An arginine in a surface loop marks this site on the target, a DUF2520 domain-containing protein from unclassified Porticoccaceae. The binder is a helical minibinder of 67 residues. All structures here come from models, and every effect on binding is a prediction made by assessing those modelled interfaces, not a measurement.

Target sequence: MSEQMPDQLPAADWPSRSLRLNCVGAGLVGKTLCHLMARHIQLNQVINQSQSSAQQAVDFIGAGRPFGIDSQPLMHLEPADIWMITCPDDLIESVGNKIIQSGRLQPGNIIFHCSGAISSKIFQIPKLADISVASVHPIHSFSDPRSSLESFSGTPCAIEGDPKATKVLDDLFQSIGADLFPIDSESKSLYHASTVMACNYLVSLLELSKMMLSQAGVDHKNHSNPLKGLIEQTLGNYLAGDAQTALTGPISRGDVDTIATHLTALENAPSNWRKVYCSLGNIAADISSKQSLASPQSLQAITKLLNQKDADRKYD

Starting binder: MSDLTPTELFWRLHAGMNPEEQSAAVQALMYGDDEAAAEGIERLRERFGLSDDQVATLAQFAREARA

A model of the two together, with the target as the first chain:
């Protein structure tokens, strides 16, 4: 008589081991995420173009096994539950499709990427494959992997995709301290534009302000940016409250004469300086209308000034 | 394996394959043209001793997966 079947199965249907994860394209983002995740899931293969770069990633992560695409056929990829694609944005489609076409994904598997710009629907999943897709975009700088390990907890992460995938990924990313929020995959371009506005264009705005100070004759010898404290306080006020509580200055007060004086001062500056000033000023006027500090008449006059064409100026 | 859906049949057979067989089967049945799919199904018939009904079920799988 050979082996007898057990009379009872475990009462809980809970798996005794963590989910398995393969990471594809372990650069700065992938190395950081894999290191953080390794104690919460079974990190399996770390897959890069070359064996040496895969090995260097594994050395940093402290877990997983390296796989170089150049050194081994893709049919030798090992099974996993989750496939994390963290290669650069311009490679996500081609690399993801190579992994999918390898035949190594199994029913119920999840494949996801971490781009803020690209929809999870970029993955071409064959009908009947029973593979769920998603995207999780950490709103975080990964320029230094070691400092990223210490700063990742609390990171907002935008998530979108198939419900089966997002449910599992929500749990995984929460386990490493992420603060997930859903986005609509069809609005992902606007989502990404908003992050560019808040981060990249903040740099542009601050640089414009610094150029205006320089043209006004402000000497920076004593300070790298004499507005540093004001900038930090203004950002802090906005983040702790809202636009209505944080907005100050002439538009908040309805000070038409100050706005007119500023526009006159901008007549001899590059035309895009005035365009930025006026575009932001119109947004500030909308905010001011909700503060109830400036009269409606004063805001109407301010808006008229801000929308005045360059050709209407007395410029000779 | 009497009344498996096309999806259930294919993925059950897939689980019994080695890595080279898995890659070839996915490539033939899910990504191939009609000739590649037919050849892939015939390889699976020989490999697993499939009945005529199971072969027809795999043909349905391949048509739907490639649709």
């Amino acid at each position: 008589m050979s082996e007898q079947m057990p009379d009872q199965l475990p009462a809980a249907d809970w798996p005794s081991r963590s989910l398995r994860l393969n990471c594809v394209g372990a650069g700065l983002v992938g190395k950081t995420l894999c290191h953080l995740m390794a104690r919460h899931i079974q990190l399996n293969q770390v897959i890069n173009q070359s064996q040496s770069s895969a090995q260097q990633a594994v050395d940093f992560i402290g877990a997983g096994r390296p796989f170089g695409i150049d050194s081994q056929p893709l049919m030798h990829l090992e099974p996993a539950d989750i496939w994390m694609i963290t290669c650069p944005d311009d490679l996500i489609e081609s690399v993801g499709n190579k992994i999918i076409q390898s035949g190594r994904l199994q029913p119920g598997n999840i494949i996801f990427h971490c781009s803020g710009a690209i929809s999870s629907k970029i993955f071409q999943i064959p009908k009947l494959a029973d593979i769920s897709v998603a995207s999780v975009h950490p709103i975080h700088s990964f320029s230094d992997p070691r400092s990223s390990l210490e700063s990742f907890s609390g990171t907002p992460c935008a998530i979108e995709g198939d419900p089966k995938a997002t449910k599992v990924l929500d749990d995984l990313f929460q386990s490493i301290g992420a603060d997930l929020f859903p986005i609509d995959s069809e609005s992902k371009s606007l989502y990404h534009a908003s992050t560019v506005m808040a981060c990249n264009y903040l740099v542009s705005l601050l640089e414009l302000s610094k150029m205006m100070l320089s043209q006004a004759g402000v000497d920076h010898k004593n300070h790298s940016n004499p507005l540093k404290g004001l900038i930090e306080q203004t950002l802090g006020n906005y983040l702790a409250g809202d636009a209505q509580t944080a907005l100050t200055g002439p538009i908040s007060r309805g000070d038409v004469d100050t706005i007119a004086t500023h526009l006159t001062a901008l007549e001899n500056a590059p035309s895009n300086w005035r365009k930025v000033y006026c575009s932001l000023g119109n947004i500030a006027a909308d905010i001011s209308s909700k503060q109830s500090l400036a009269s409606p008449q004063s805001l109407q006059a301010i808006t008229k000034l801000l929308n005045q064409k360059d050709a209407d100026r007395k410029y000779d | 394996m009497s009344d498996l859906t096309p999806t259930e049949l294919f993925w059950r057979l897939h689980a019994g394959m080695n890595p080279e067989e898995q890659s070839a089967a996915v490539q033939a049945l899910m990504y191939g043209d009609d000739e590649a799919a037919a050849e892939g199904i015939e390889r699976l018939r020989e490999r697993f001793g499939l009945s005529d009904d199971q072969v027809a079920t795999l043909a349905q799988f391949a048509r739907e997966a490639r649709a």

Binder helix 2 lies along the target's Q101 to R104 stretch and also reaches M75, P126 and A129. Helix 1 meets G103, P107, L128 and A129, while helix 4 rests against L128. Substitutions always name binder residues, and each mutant is compared with the working design, initially the starting binder.

Q: What does E39D do in helix 3?

A: It is predicted to be tolerated, with no gain, so the working design stays. Neither acid has a steady target contact. The pose shifts, however: binder R12 meets target L9, the backbone of binder P19 hydrogen-bonds to target R104, and binder H14 loses its bond to target G103.

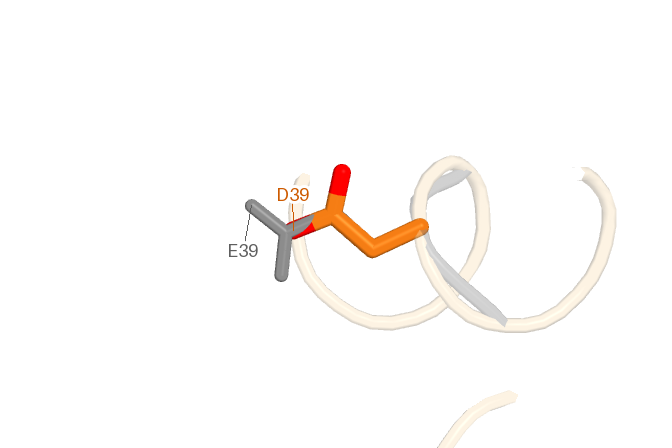
E39D, with the old side chain gray and the new one orange; target residues, blue in close-ups, are too distant to appear here. Dashes in these pictures mark polar contacts in a single prediction; the discussion ignores those that don't recur across predictions.

Q: How does S23L+V26L+Q27T fare in helix 2?

A: The mutant is predicted to be severely damaging and is dropped. S23 and Q27 originally hydrogen-bond to the backbone of target S102 and Q101, and V26 covers G103. The mutant cannot be placed reliably. Larger leucines may crowd this close approach, but no single substitution can be blamed.

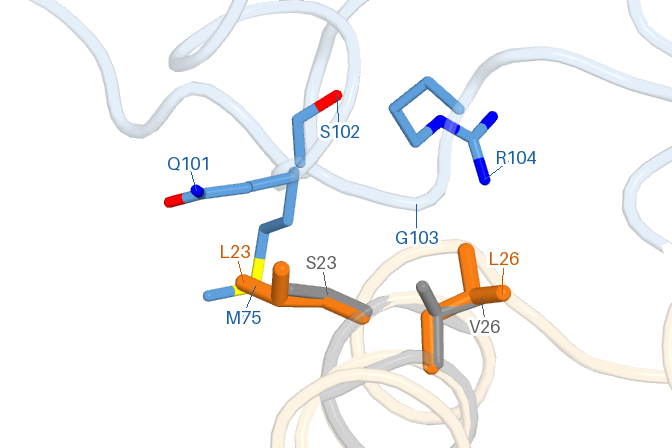
S23L and V26L beside target M75 and Q101 to R104.

Q: What about P19A+Q27H+A65I?

A: This set is computed to be unfavorable and is not kept. Beforehand, P19 rests against target R104, Q27 bonds to Q101, and A65 in helix 4 grazes P126, K127 and L128. With no dependable pose for the mutant, the cause remains open.

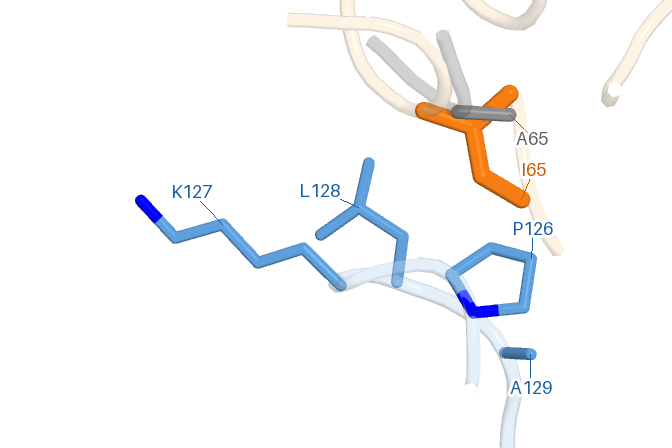
A65I near target P126, K127, L128 and A129.

Q: And P19A alone?

A: It is predicted to be tolerated, though not adopted. Alanine only brushes target M75 and R104, and binder H14 loses its bond to G103. The proline ring therefore seems dispensable, and the previous loss probably involves Q27H, A65I or the combination.

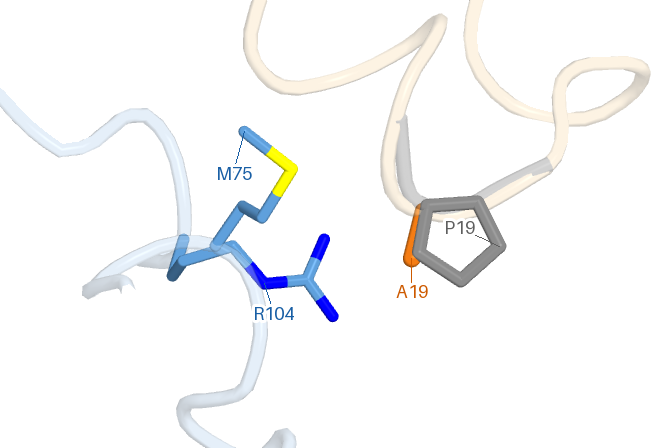
P19A beside target M75 and R104.

Q: What follows from H14Y in helix 1?

A: This substitution is predicted to be advantageous and enters the working design. Like histidine, tyrosine hydrogen-bonds to the backbone of target G103, but it also lies against Q106. The larger ring plausibly adds buried surface while preserving the polar contact.

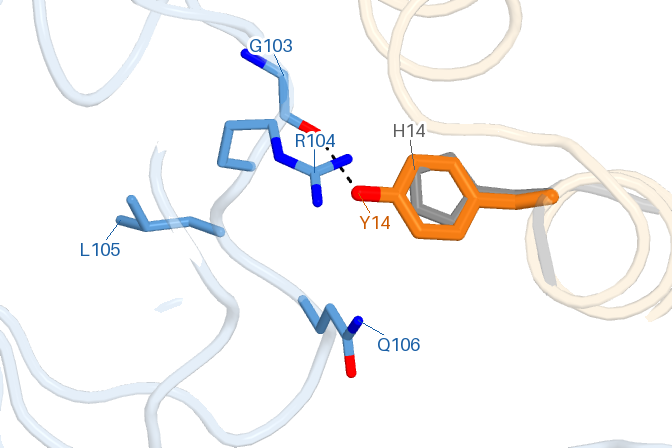
H14Y with target G103, R104, L105 and Q106.

Q: How does E20F+M30Q+L50N compare?

A: It is computed to be strongly unfavorable and is discarded. In the working design, E20 touches target M75, M30 covers P126 and A129, and loop residue L50 has no steady target contact. The mutant's placement is uncertain. A polar glutamine may suit the nonpolar patch poorly, though either other change could also be responsible.

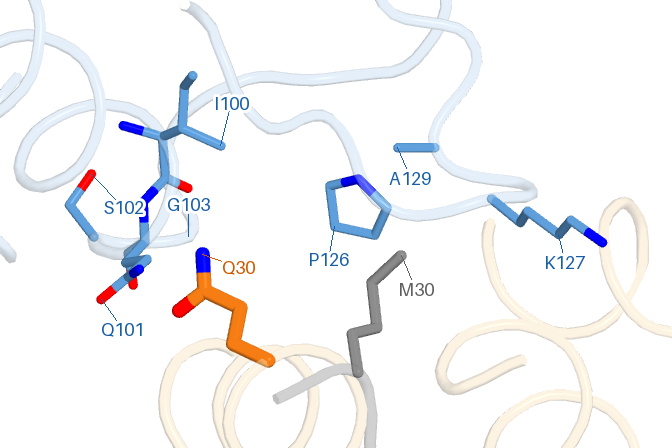
M30Q near target I100 to G103, P126, K127 and A129.

Q: What is the effect of M17L+Y31F+E64I?

A: The trio is computed to be favorable, and all three carry forward. At the end of helix 2, F31 keeps tyrosine's contacts with target Q101 and P126 and adds I100. In helix 4, I64 retains L128 and gains K127. Loop position 17 has no steady target contact before or after. Replacing polar groups with hydrocarbon probably suits these largely nonpolar surfaces, but the credit cannot be divided.

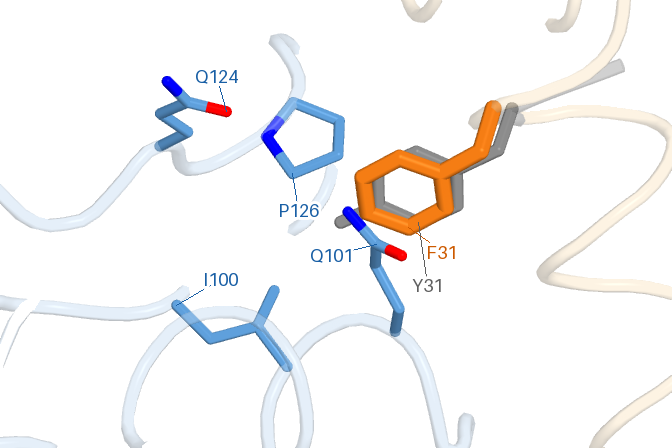
Y31F among target I100, Q101, Q124 and P126.

Q: What happens with Q22E in helix 2?

A: It is predicted to be highly damaging, so Q22 stays. The glutamine's hydrogen bond to target R104 becomes a salt bridge, which does not explain the loss. One possibility is that removing water from the new charge costs more than the pairing returns.

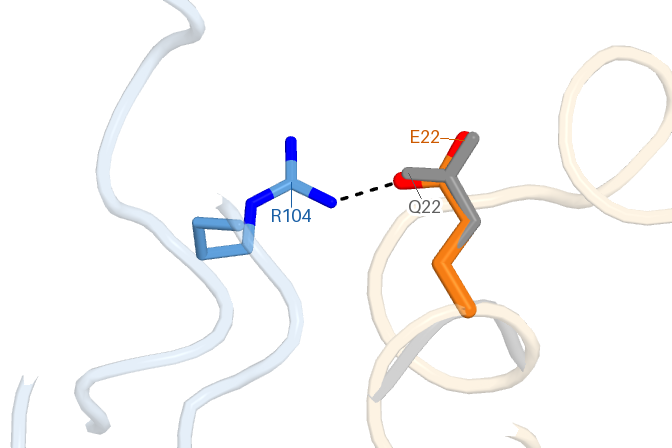
Q22E facing target R104.

Q: Where does E20D+M30F+F31Y lead?

A: The result is computed to be very unfavorable, and the working design stands. D20 still touches target M75, and F30 still covers P126 and A129. Restoring tyrosine at 31 gives up I100, but that need not account for the whole loss: the shorter acid or bulkier ring may fit poorly despite keeping the same neighbours.

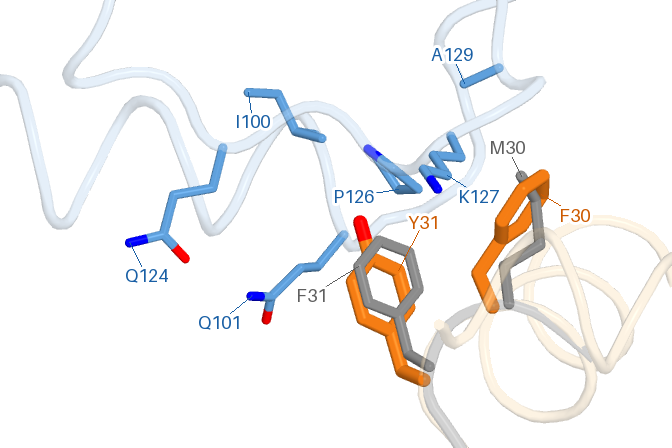
F31Y and M30F with target I100, Q101, Q124, P126, K127 and A129.

Q: What does Q27L do?

A: Leucine here is predicted to be damaging and is left out. Its side chain cannot replace glutamine's hydrogen bond to the backbone of target Q101, a residue it only skims. Binder F31 also loses I100, suggesting that the bond helps seat this end of helix 2.

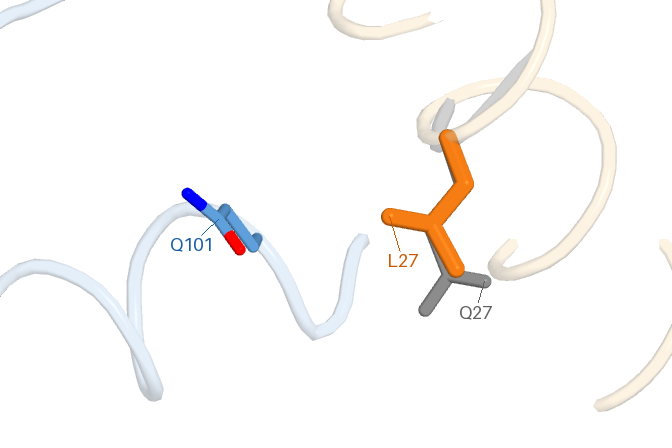
Q27L beside target Q101.

Q: How does G16R+N18T+A67S turn out?

A: Together these are predicted to be advantageous, and they join the working design. At the binder's C terminus, A67 makes only glancing contact with target K127, whereas S67 hydrogen-bonds to it. Positions 16 and 18, in helix 1 and the following loop, remain without steady target contacts. The new bond is a plausible contributor, but effects on the binder's own fold may also matter.

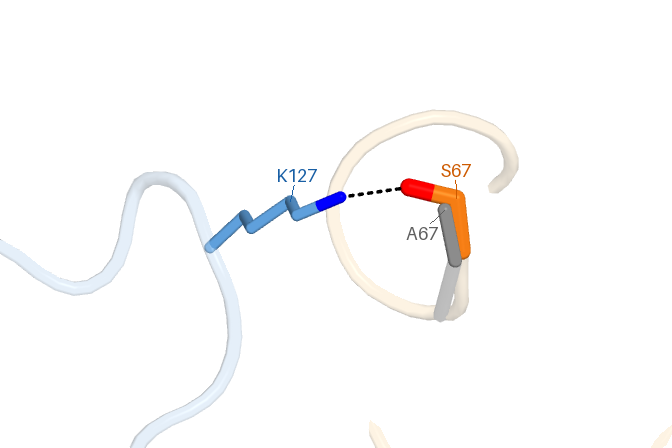
A67S next to target K127.

Q: What comes of E20N?

A: This mutant is computed to be sharply unfavorable and is set aside. N20 still touches target M75, but binder Y14 loses Q106 and binder P19 loses R104. Glutamate's length, perhaps with its charge, may help position the binder, an inference consistent with the earlier mutants carrying aspartate or phenylalanine here.

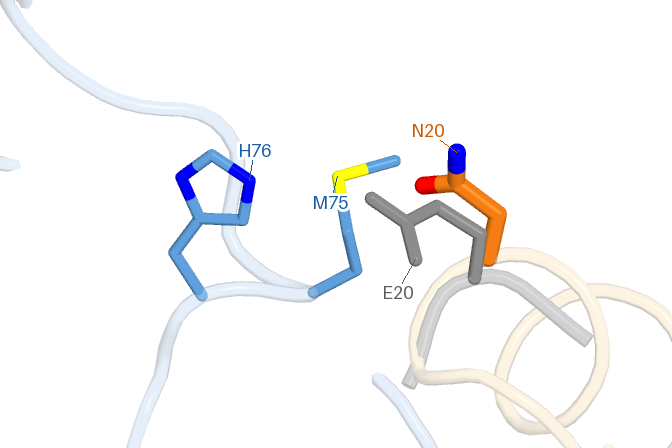
E20N near target M75 and H76.

Q: What about Y14L+F31S+S67D?

A: The combination is predicted to be heavily damaging and is not retained. It removes the tyrosine that engages target G103 and Q106, the ring over I100, Q101 and P126, and the serine bonded to K127. No trustworthy pose emerges. Losing both aromatic rings is a likely reason, although neither loss is tested alone.

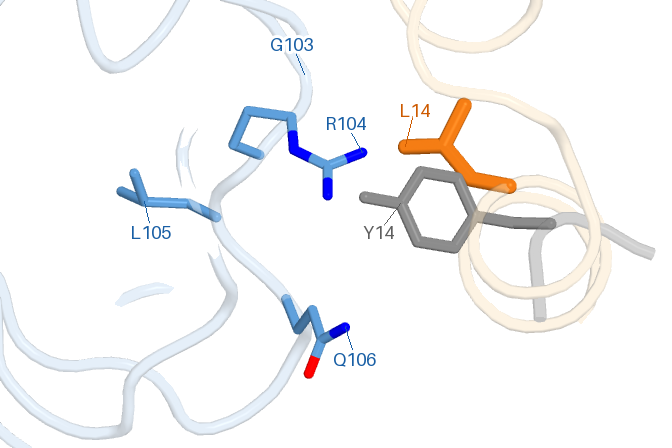
Y14L beside target G103, R104, L105 and Q106.

Q: How does E20K+Q22E+Q27F fare?

A: It is computed to be markedly unfavorable, leaving the working design unchanged. The original residues contact target M75, R104 and Q101, respectively, while the mutant has no well-defined placement. Q22E is already costly alone, and phenylalanine cannot supply Q27's hydrogen bond. The share owed to the charge reversal at 20 is unknown.

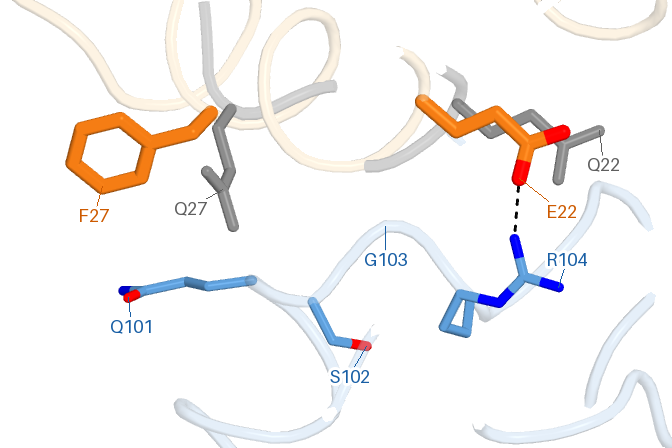
Q27F and Q22E with target Q101, S102, G103 and R104.

The best design overall carries H14Y+G16R+M17L+N18T+Y31F+E64I+A67S. It is predicted to be far more favorable than the start, and its interface is modelled with confidence.

Final binder: MSDLTPTELFWRLYARLTPEEQSAAVQALMFGDDEAAAEGIERLRERFGLSDDQVATLAQFARIARS

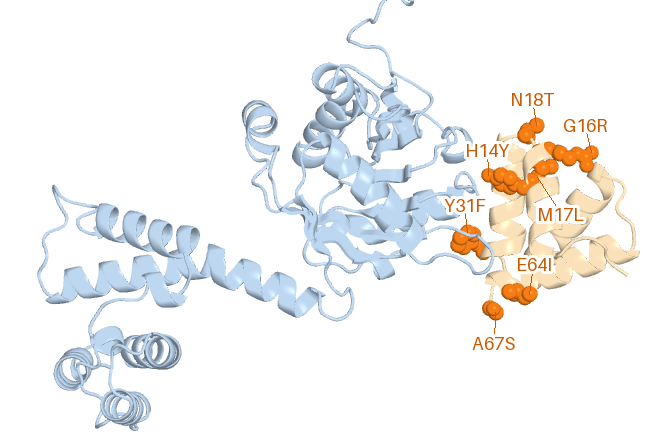
The final complex, with the target pale blue, the binder pale orange and side chains that differ from the start as orange spheres.

For this target, the predictions favor a binder that hydrogen-bonds to the backbone of its Q101 to G103 stretch, using Q27, S23 and Y14, with the tyrosine ring also covering target Q106. They favor neutral glutamine at binder position 22, facing target R104, and glutamate at 20, against M75. These single comparisons are clearest for positions 14, 20, 22 and 27.

Nonpolar binder side chains complete the modelled interface: W11 at target P107 and the L128 backbone, V26 at G103, M30 and F31 around P126, and F61 and I64 on L128. A small polar serine at 67 reaches target K127. Support for F31, I64 and S67 comes only from combined substitutions, while W11 and F61 are never varied. Binder positions 19 and 39 accept the modest changes tried.

The predictions argue against an acid at 22, asparagine at 20, leucine at 27 and, less specifically, removing the rings at 14 and 31 together. Even an inviting salt bridge can leave a design worse off in the models.